Nanobody swaps against a Bacillaceae group-specific protein

The site on this group-specific protein from Bacillaceae posed a mixed chemical problem. Its strands displayed valine, isoleucine and leucine among charged side chains, and a loop carried a phenylalanine next to acidic residues. A binder had to cover nonpolar surface without stripping water from charges that it could not pair.

Target sequence: MGRMKRILVWGIVVGLLLVSYYPLKLRGALAQEENPMRHLLAIMKVDFTTSQYEKVSKDEFGNIYISNSSHRPLKDYMRQHGWKFTEQYGSGLEFEKDGNKTVVVLRHYSGFYNLWHVPFEVLE

Starting nanobody (VHH) sequence: QVQLVETGGGLVQPGGSLRLSCTASGFKLSYVPMTWYRQAPGKQRELVAVINKKGNKTNYTDSVRGRFTISRDNTKNMVYLQMNSLKPEDTAVYYCNVHFTDSWGQGTQVTVSS

Co-folded model of the target and the binder:
């Protein structure tokens, strides 16, 4: 019976630490999202597992992923789908496959993560 | 860095029309979906209209649907926003941008006032 009370206390402590840690790290960015729980869970997977990136949403033109602040996860994703990186201009990274060109647009998220918009055509 | 130039803004009376234009140098806009945004004084920037790469799929925020038309001419590297039946609440700086980007140019001012 004391073990169950210790497990509950540790669950509360871990919950309070997460509530404190991520507001500082995200600097309010999470509050601006349509689905903030999806973003938080994806961030936790990127932080605490071997996952390089996670899908957080989509819009009418593509899928939106989150990763750490390097370009490597985005470039690995595109290479895995047969696309070769060709050029960067600002926040846009250009790729080519079989004479077709596409651009993945990257946004910074809280200073620690990148969001990237991958057009649906990448999967075709 | 891609530089986008918005033009066609100005002062117009309520019920009037304007056509905004957007182009870039050194970058083919035909590679990407394009978006018009606007920002009124003291407000957050809001989406107005989007258009896909080919120009055959569009969408609009509810407040402008039926009054504004986004289009593109990929042979001229141009994107347009035709604004009809303008209202005072349409007063804002209008920005054209690559869809999803978070970097912004100077925009073009649209003022609707009697």
């Amino acid at each position: 019976m004391g073990r169950m009370k210790r497990i509950l206390v540790w669950g509360i402590v871990v919950g309070l630490l997460l509530v404190s840690y991520y507001p500082l790290k995200l600097r309010g960015a999470l509050a601006q999202e349509e689905n903030p729980m999806r973003h938080l869970l994806a961030i936790m997977k990127v932080d605490f597992t071997t996952s390089q990136y996670e899908k957080v949403s989509k819009d009418e033109f593509g899928n939106i992923y989150i990763s750490n602040s390097s370009h490597r996860p985005l470039k690995d994703y595109m290479r895995q789908h047969g696309w070769k990186f060709t050029e960067q201009y600002g926040s846009g990274l250009e790729f080519e496959k079989d004479g077709n060109k596409t651009v993945v647009v990257l946004r910074h998220y809280s200073g620690f993560y990148n969001l990237w918009h991958v057009p649906f055509e990448v999967l075709e | 860095q891609v530089q986008l130039v918005e033009t066609g803004g100005g002062l117009v009376q309520p019920g009037g029309s304007l056509r905004l234009s957007c182009t870039a140098s050194g970058f083919k806009l035909s590679y990407v979906p394009m978006t018009w945004y606007r920002q009124a004084p003291g407000k957050q920037r809001e989406l107005v209209a989007v258009i896909n790469k080919k120009g055959n799929k569009t969408n609009y925020t509810d407040s402008v649907r039926g009054r504004f038309t986004i289009s593109r001419d990929n042979t001229k590297n141009m994107v347009y926003l035709q604004m009809n039946s303008l209202k005072p609440e349409d007063t804002a700086v209008y920005y054209c941008n690559v869809h999803f980007t978070d970097s912004w140019g100077q925009g073009t001012q649209v003022t609707v006032s009697s």

Every structure and outcome here reflects a computed view of the interface, and none was measured at the bench. Numbering runs sequentially along each chain and follows no antibody scheme. A script chose the swaps, always in the binder, and each design was compared with its parent, the best design up to that point.

Design 1. The swap p.Phe100Gly removed a CDR3 ring that lay against target Ile64, Val105, Arg107, Leu115, Trp116 and His117. With this swap, the predicted association deteriorated sharply. The binder could no longer be placed reliably on the target, which suggested that the ring had served as an anchor.

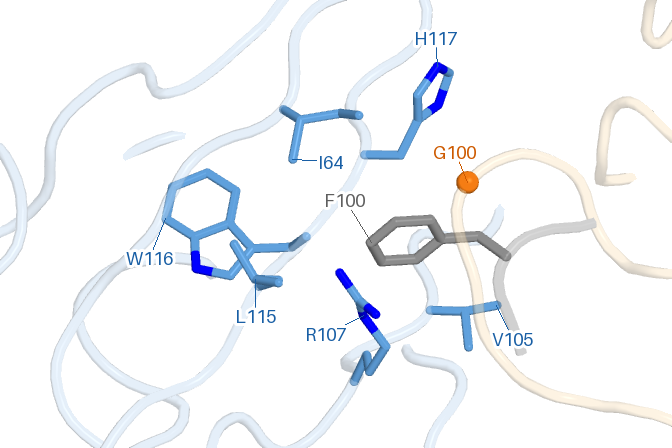
The p.Phe100Gly site with target Ile64, Val105, Arg107 and Leu115 to His117; close-ups show old side chains in gray, new ones in orange and target residues in blue. These views use one predicted model apiece and draw its polar contacts as dashes; the text goes by what most predictions agree on, which may be fewer bonds.

Design 2. In CDR2, p.Asn52Leu replaced a small amide that rested on target Phe61. The swap seemed to diminish predicted affinity. Leucine still met Phe61, but contacts shifted elsewhere, and binder Thr101 lost its hydrogen bond to target Ser91. A more hydrophobic neighbour for the ring apparently did not make up for the altered fit.

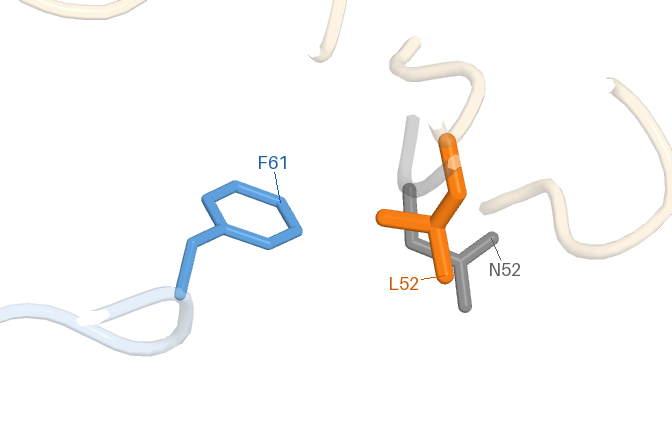
The p.Asn52Leu swap beside target Phe61.

Design 3. The swap p.Ile51Leu moved the branch point of a CDR2 side chain that only grazed target Phe61. Against the parent, this variant lost on predicted affinity. Leu51 made no lasting target contact, binder Lys28 came near the like charge of target Lys101, and the hydrogen bond to target Ser91 disappeared. The effect was probably indirect, through how the binder sat.

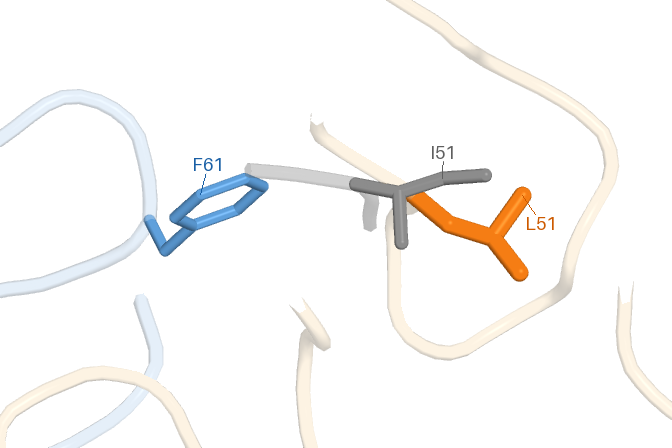
The p.Ile51Leu swap near target Phe61.

Design 4. The swap p.Lys53Met removed a CDR2 charge that formed a salt bridge with target Glu121 and a hydrogen bond to the backbone of target Lys101. In short, binding was predicted to improve, and this design became the parent. Met53 lay against target Thr102, Pro119 and Glu121, with a backbone hydrogen bond to Glu121. Binder Tyr31 gained a backbone hydrogen bond to target Thr102, and binder Phe27 reached target Val103, although some packing on target Phe61 and Val105 was lost. A flexible, nonpolar chain may have suited this spot because it cost less to remove from water than lysine.

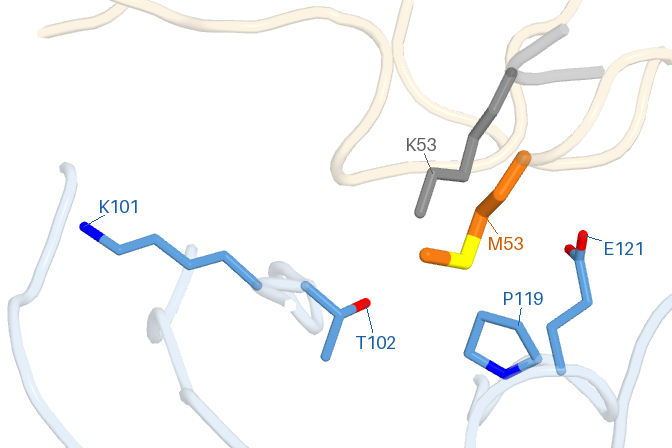
The p.Lys53Met swap among target Lys101, Thr102, Pro119 and Glu121.

Design 5. On the Met53 parent, p.Ile51Leu again changed the residue that skimmed target Phe61. As a result, much predicted affinity was lost. Leucine skimmed the ring too, but binder Asn52 lost its packing on target Glu121, and binder Lys54 traded its backbone hydrogen bond there for packing. Isoleucine's shape may have helped to position its CDR2 neighbours.

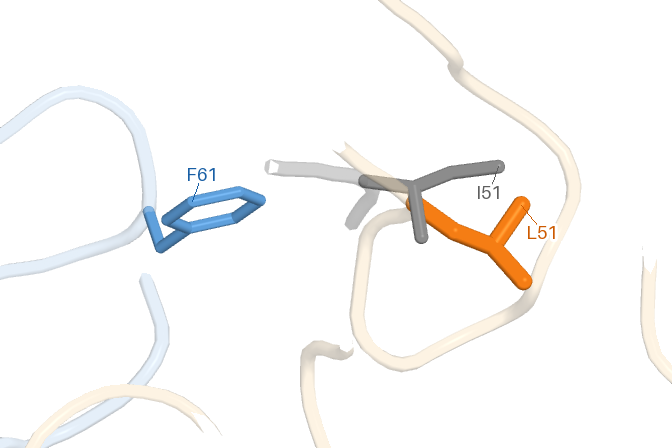
The p.Ile51Leu swap and target Phe61.

Design 6. In CDR3, p.His99Arg replaced a ring that hydrogen-bonded to target Asp59 and leaned on target His117. Carrying it, the nanobody was predicted to be a far weaker binder than the parent. Arginine formed a salt bridge with Asp59 and still met His117, while binder Asn59 left target Phe61 and binder Asp102 left target Arg107. The ion pair perhaps failed to repay the cost of accommodating a long, charged chain.

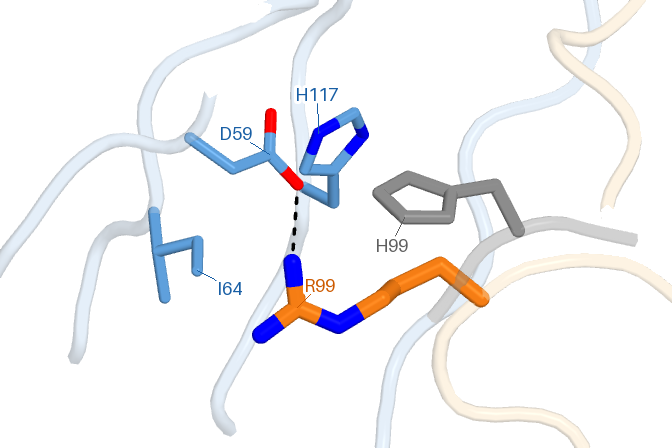
The p.His99Arg swap with target Asp59, Ile64 and His117.

Design 7. Two swaps came together: p.Pro33Val in CDR1, where proline touched target Pro119, and p.His99Leu, where histidine engaged target Asp59 and His117. With the pair, the modelled association improved, and both were carried forward alongside Met53. Val33 touched target Phe61 as well as Pro119, while Leu99 kept His117 and gave up the bond to Asp59. Compact nonpolar side chains plausibly suited these target rings, but neither swap was tested alone, so the credit could not be divided.

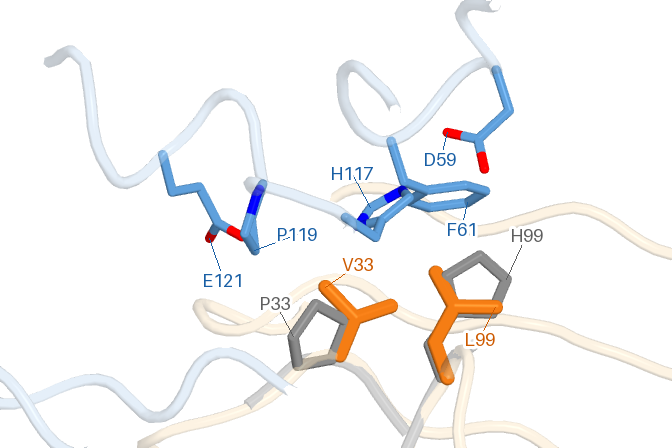
The p.Pro33Val and p.His99Leu swaps with target Asp59, Phe61, His117 and Pro119.

Design 8. On the new parent, p.Phe100Gly took away the ring that contacted target Ile64, Arg107, Leu115, Trp116 and His117. The swap appeared to reduce computed affinity. Gly100 merely brushed Arg107, and new packing between binder Thr101 and target Val105 was apparently no substitute for covering that patch.

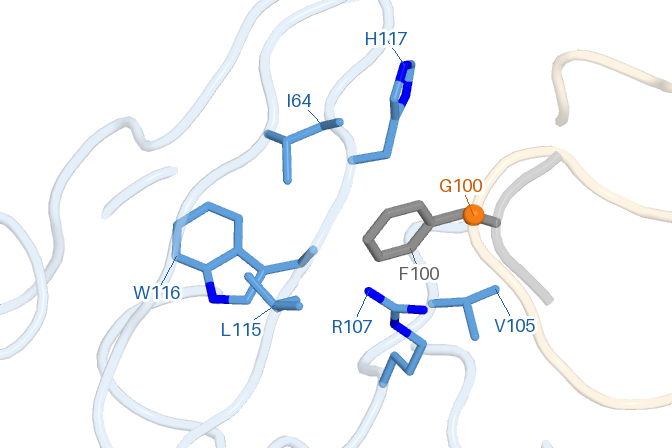
The p.Phe100Gly site facing target Ile64, Arg107, Leu115, Trp116 and His117.

Design 9. This design combined p.Met34Ile, at a CDR1 position with no persistent target contact, and p.Thr101Ser, at a CDR3 position lightly touching target Val105. It roughly tied with the parent on predicted affinity and was not kept. Ile34 stayed clear of the target and Ser101 kept the light touch, so neither swap seemed to alter anything central to the interface.

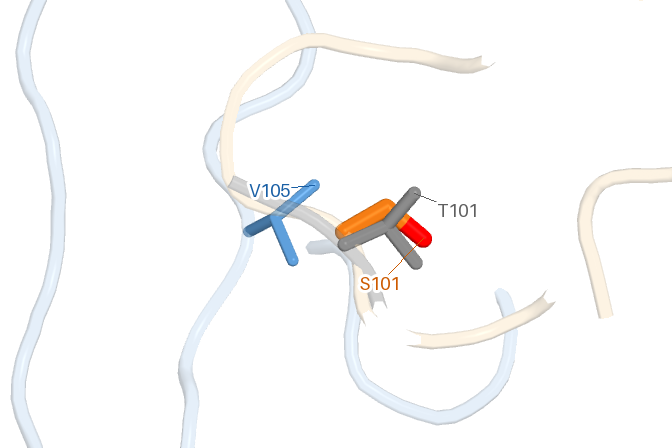
The p.Thr101Ser swap next to target Val105.

Design 10. The swap p.Phe100Ile put a branched aliphatic chain where the ring had met target Ile64, Arg107, Leu115, Trp116 and His117. The prediction, in brief, was worse binding. Isoleucine kept these partners except Trp116, and binder Phe27 lost target Val103. Hydrophobicity alone seemed insufficient without the ring's reach or flat face.

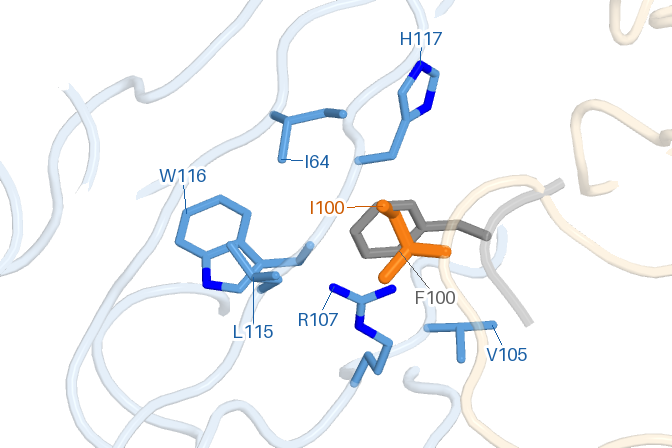
The p.Phe100Ile swap with target Ile64, Arg107, Leu115, Trp116 and His117.

Design 11. Here p.Met34Ile came alone, changing a residue that had no regular partner on the target. Predicted affinity was neither clearly gained nor lost as a result, and the parent stayed. Isoleucine found no partner either, and contacts elsewhere were unchanged, consistent with a position that tolerated this hydrophobic exchange.

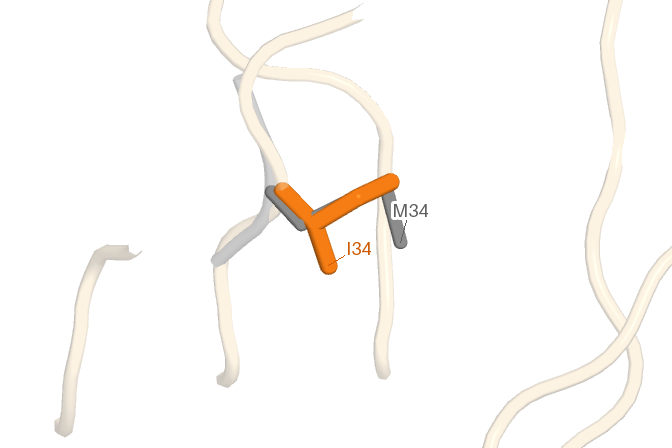
The p.Met34Ile swap, with no target residue near enough to draw.

Design 12. The swap p.Met34Ile, away from the target, was paired with p.Phe100Gly, at the ring covering the patch around target Ile64 and Leu115. Carrying both, the nanobody was expected to bind more weakly than the parent. Ile34 remained out of contact, and Gly100 only grazed target Arg107 and His117. Since designs 8 and 11 had separated these swaps, the missing ring was the likely cause.

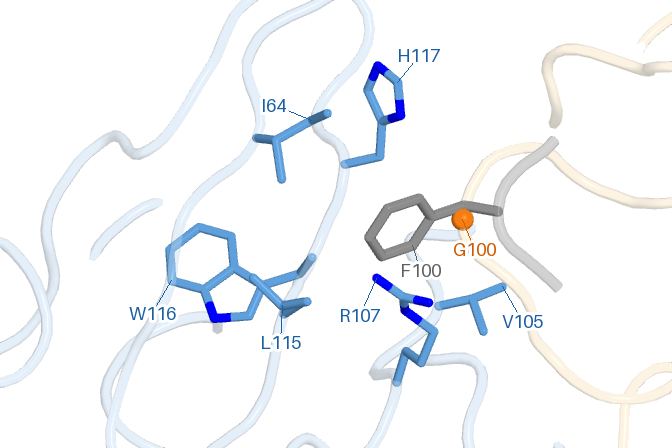
The p.Phe100Gly site beside target Ile64, Arg107, Leu115 and His117.

Design 13. The swap p.Ile51Glu introduced an acid where isoleucine had made glancing contact with target Phe61. With it, the computed association deteriorated greatly. Glu51 held no stable target contact, and binder Phe27 slipped off target Val103. These small changes did not explain so large an effect. This position usually faces into the nanobody fold, where a charge could have unsettled CDR2.

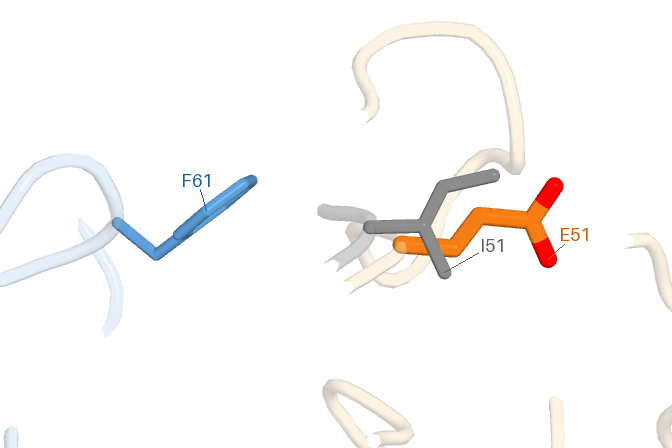
The p.Ile51Glu swap near target Phe61.

Design 14. With p.Phe100Val, a short branched chain replaced the ring lying on target Ile64, Arg107, Leu115, Trp116 and His117. The swap seemed to lower predicted affinity. Like isoleucine, valine retained the other partners but missed Trp116, again suggesting that the patch favored a larger, aromatic side chain.

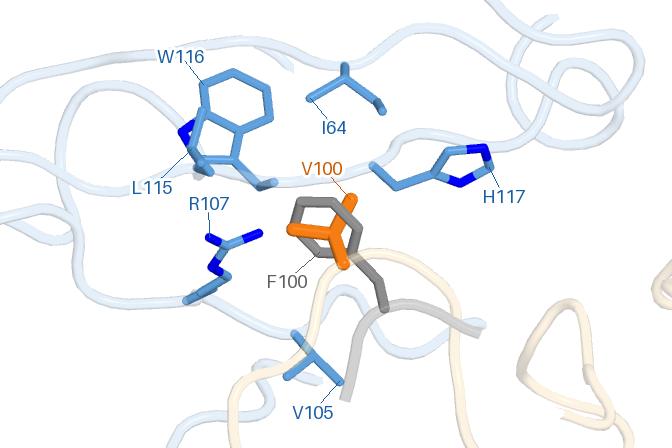
The p.Phe100Val swap among target Ile64, Arg107, Leu115, Trp116 and His117.

Design 15. In CDR2, p.Lys54Arg changed a residue that made a backbone hydrogen bond to target Glu121 and a salt bridge with target Glu124. The variant came out about level with the parent on predicted affinity, and lysine was retained. Arginine kept both interactions and added a salt bridge with Glu121. Competition from water may have left that extra pairing worth little.

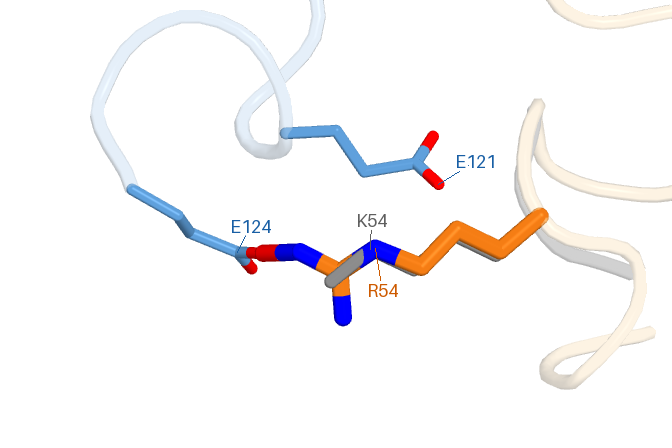
The p.Lys54Arg swap with target Glu121 and Glu124.

Design 16. The swap p.Asn59Leu replaced a CDR2 amide that hydrogen-bonded to target Glu60 and rested against both it and target Phe61. Put briefly, no real change in binding was predicted, and the parent stood. Leucine kept only Phe61, so the Glu60 interaction was perhaps either minor or offset by nonpolar contact with the ring.

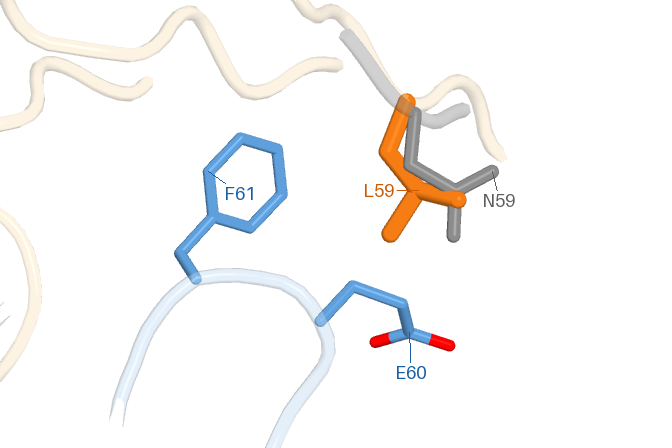
The p.Asn59Leu swap beside target Glu60 and Phe61.

Design 17. This design joined p.Met34Leu, at a position off the interface, with p.Met53Lys, where methionine lay against target Thr102, Pro119 and Glu121. The result was a large loss of predicted affinity. Leu34 stayed off the target, while Lys53 recovered its salt bridge with Glu121 and its bond to the backbone of target Lys101. Binder Tyr31 lost target Thr102, and binder Phe27 lost target Val103. This reversal of design 4 pointed to position 53, although Leu34 was never tested alone and could have contributed.

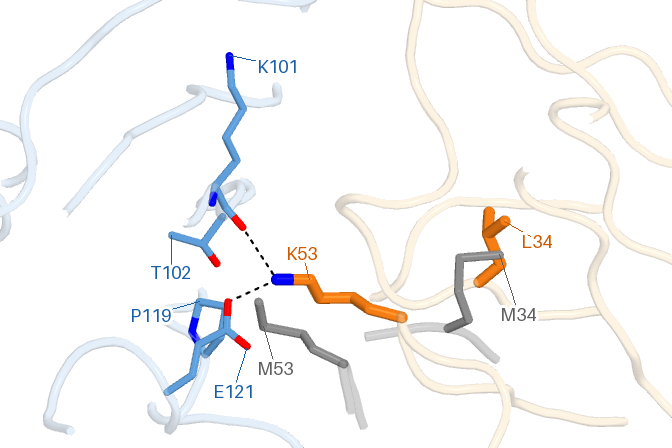
The p.Met34Leu and p.Met53Lys swaps with target Lys101, Thr102, Pro119 and Glu121.

Design 18. The swap p.Lys54Pro changed the partner of target Glu121 and Glu124, while p.Phe100Arg changed the ring on the patch around target Ile64 and Leu115. Carrying the two, the nanobody was modelled as a weaker binder than the parent. Pro54 touched Glu121 without lysine's polar bonds, and binder Met53 also lost its backbone bond there. Arg100 formed a salt bridge with target Asp59 and kept target Ile64 and His117, but left Arg107, Leu115 and Trp116. Proline's lack of a backbone NH and arginine's poorer coverage were both plausible causes.

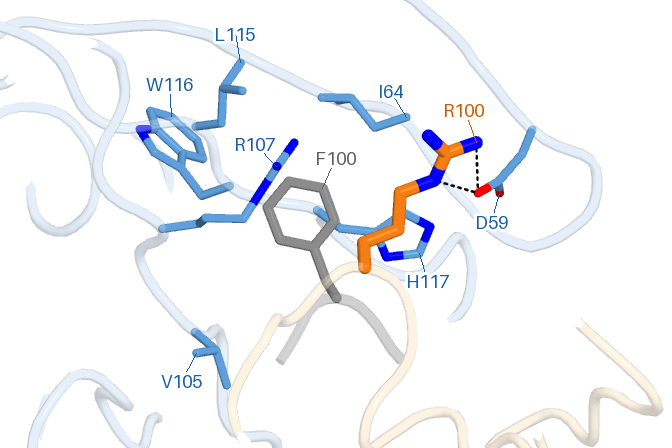
The p.Phe100Arg swap with target Asp59, Ile64, Arg107, Leu115 and His117.

The best overall was design 7, which carried p.Pro33Val, p.Lys53Met and p.His99Leu. It was predicted to bind far better than the starting nanobody, and its interface was modelled with confidence.

Final sequence: QVQLVETGGGLVQPGGSLRLSCTASGFKLSYVVMTWYRQAPGKQRELVAVINMKGNKTNYTDSVRGRFTISRDNTKNMVYLQMNSLKPEDTAVYYCNVLFTDSWGQGTQVTVSS

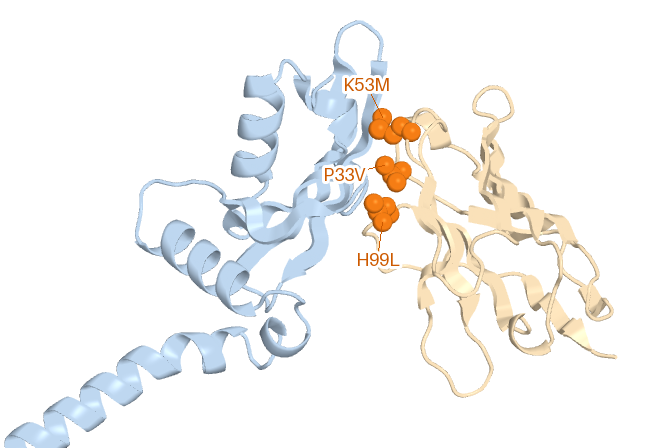
The final complex, with the target in pale blue, the binder in pale orange and the side chains that differ from the start as orange spheres.

The predictions favored an aromatic anchor at binder position 100, covering target Ile64, Arg107, Leu115, Trp116 and His117. Phenylalanine outperformed glycine, valine and isoleucine there, though no other ring was tried. They also favored uncharged methionine at binder position 53, against target Thr102, Pro119 and Glu121, and the nonpolar pair of binder Val33 and Leu99, near target Phe61, Pro119 and His117.

Hydrogen bonds supported this packing in the model. Binder Tyr31 paired its backbone with that of target Val103, and binder Asn52 and Lys54 held target Glu121. Either lysine or arginine served at binder position 54, and the swaps to Ile34, Leu59 and Ser101 were tolerated.

The predictions argued against shrinking binder Phe100, putting leucine at 52, or replacing Ile51, which mattered despite scarcely reaching the target. They also disfavored lysine at binder position 53 and arginine at 99, even though each formed a salt bridge. On this target, well-fitted nonpolar side chains were predicted to do more for binding than added charge pairs.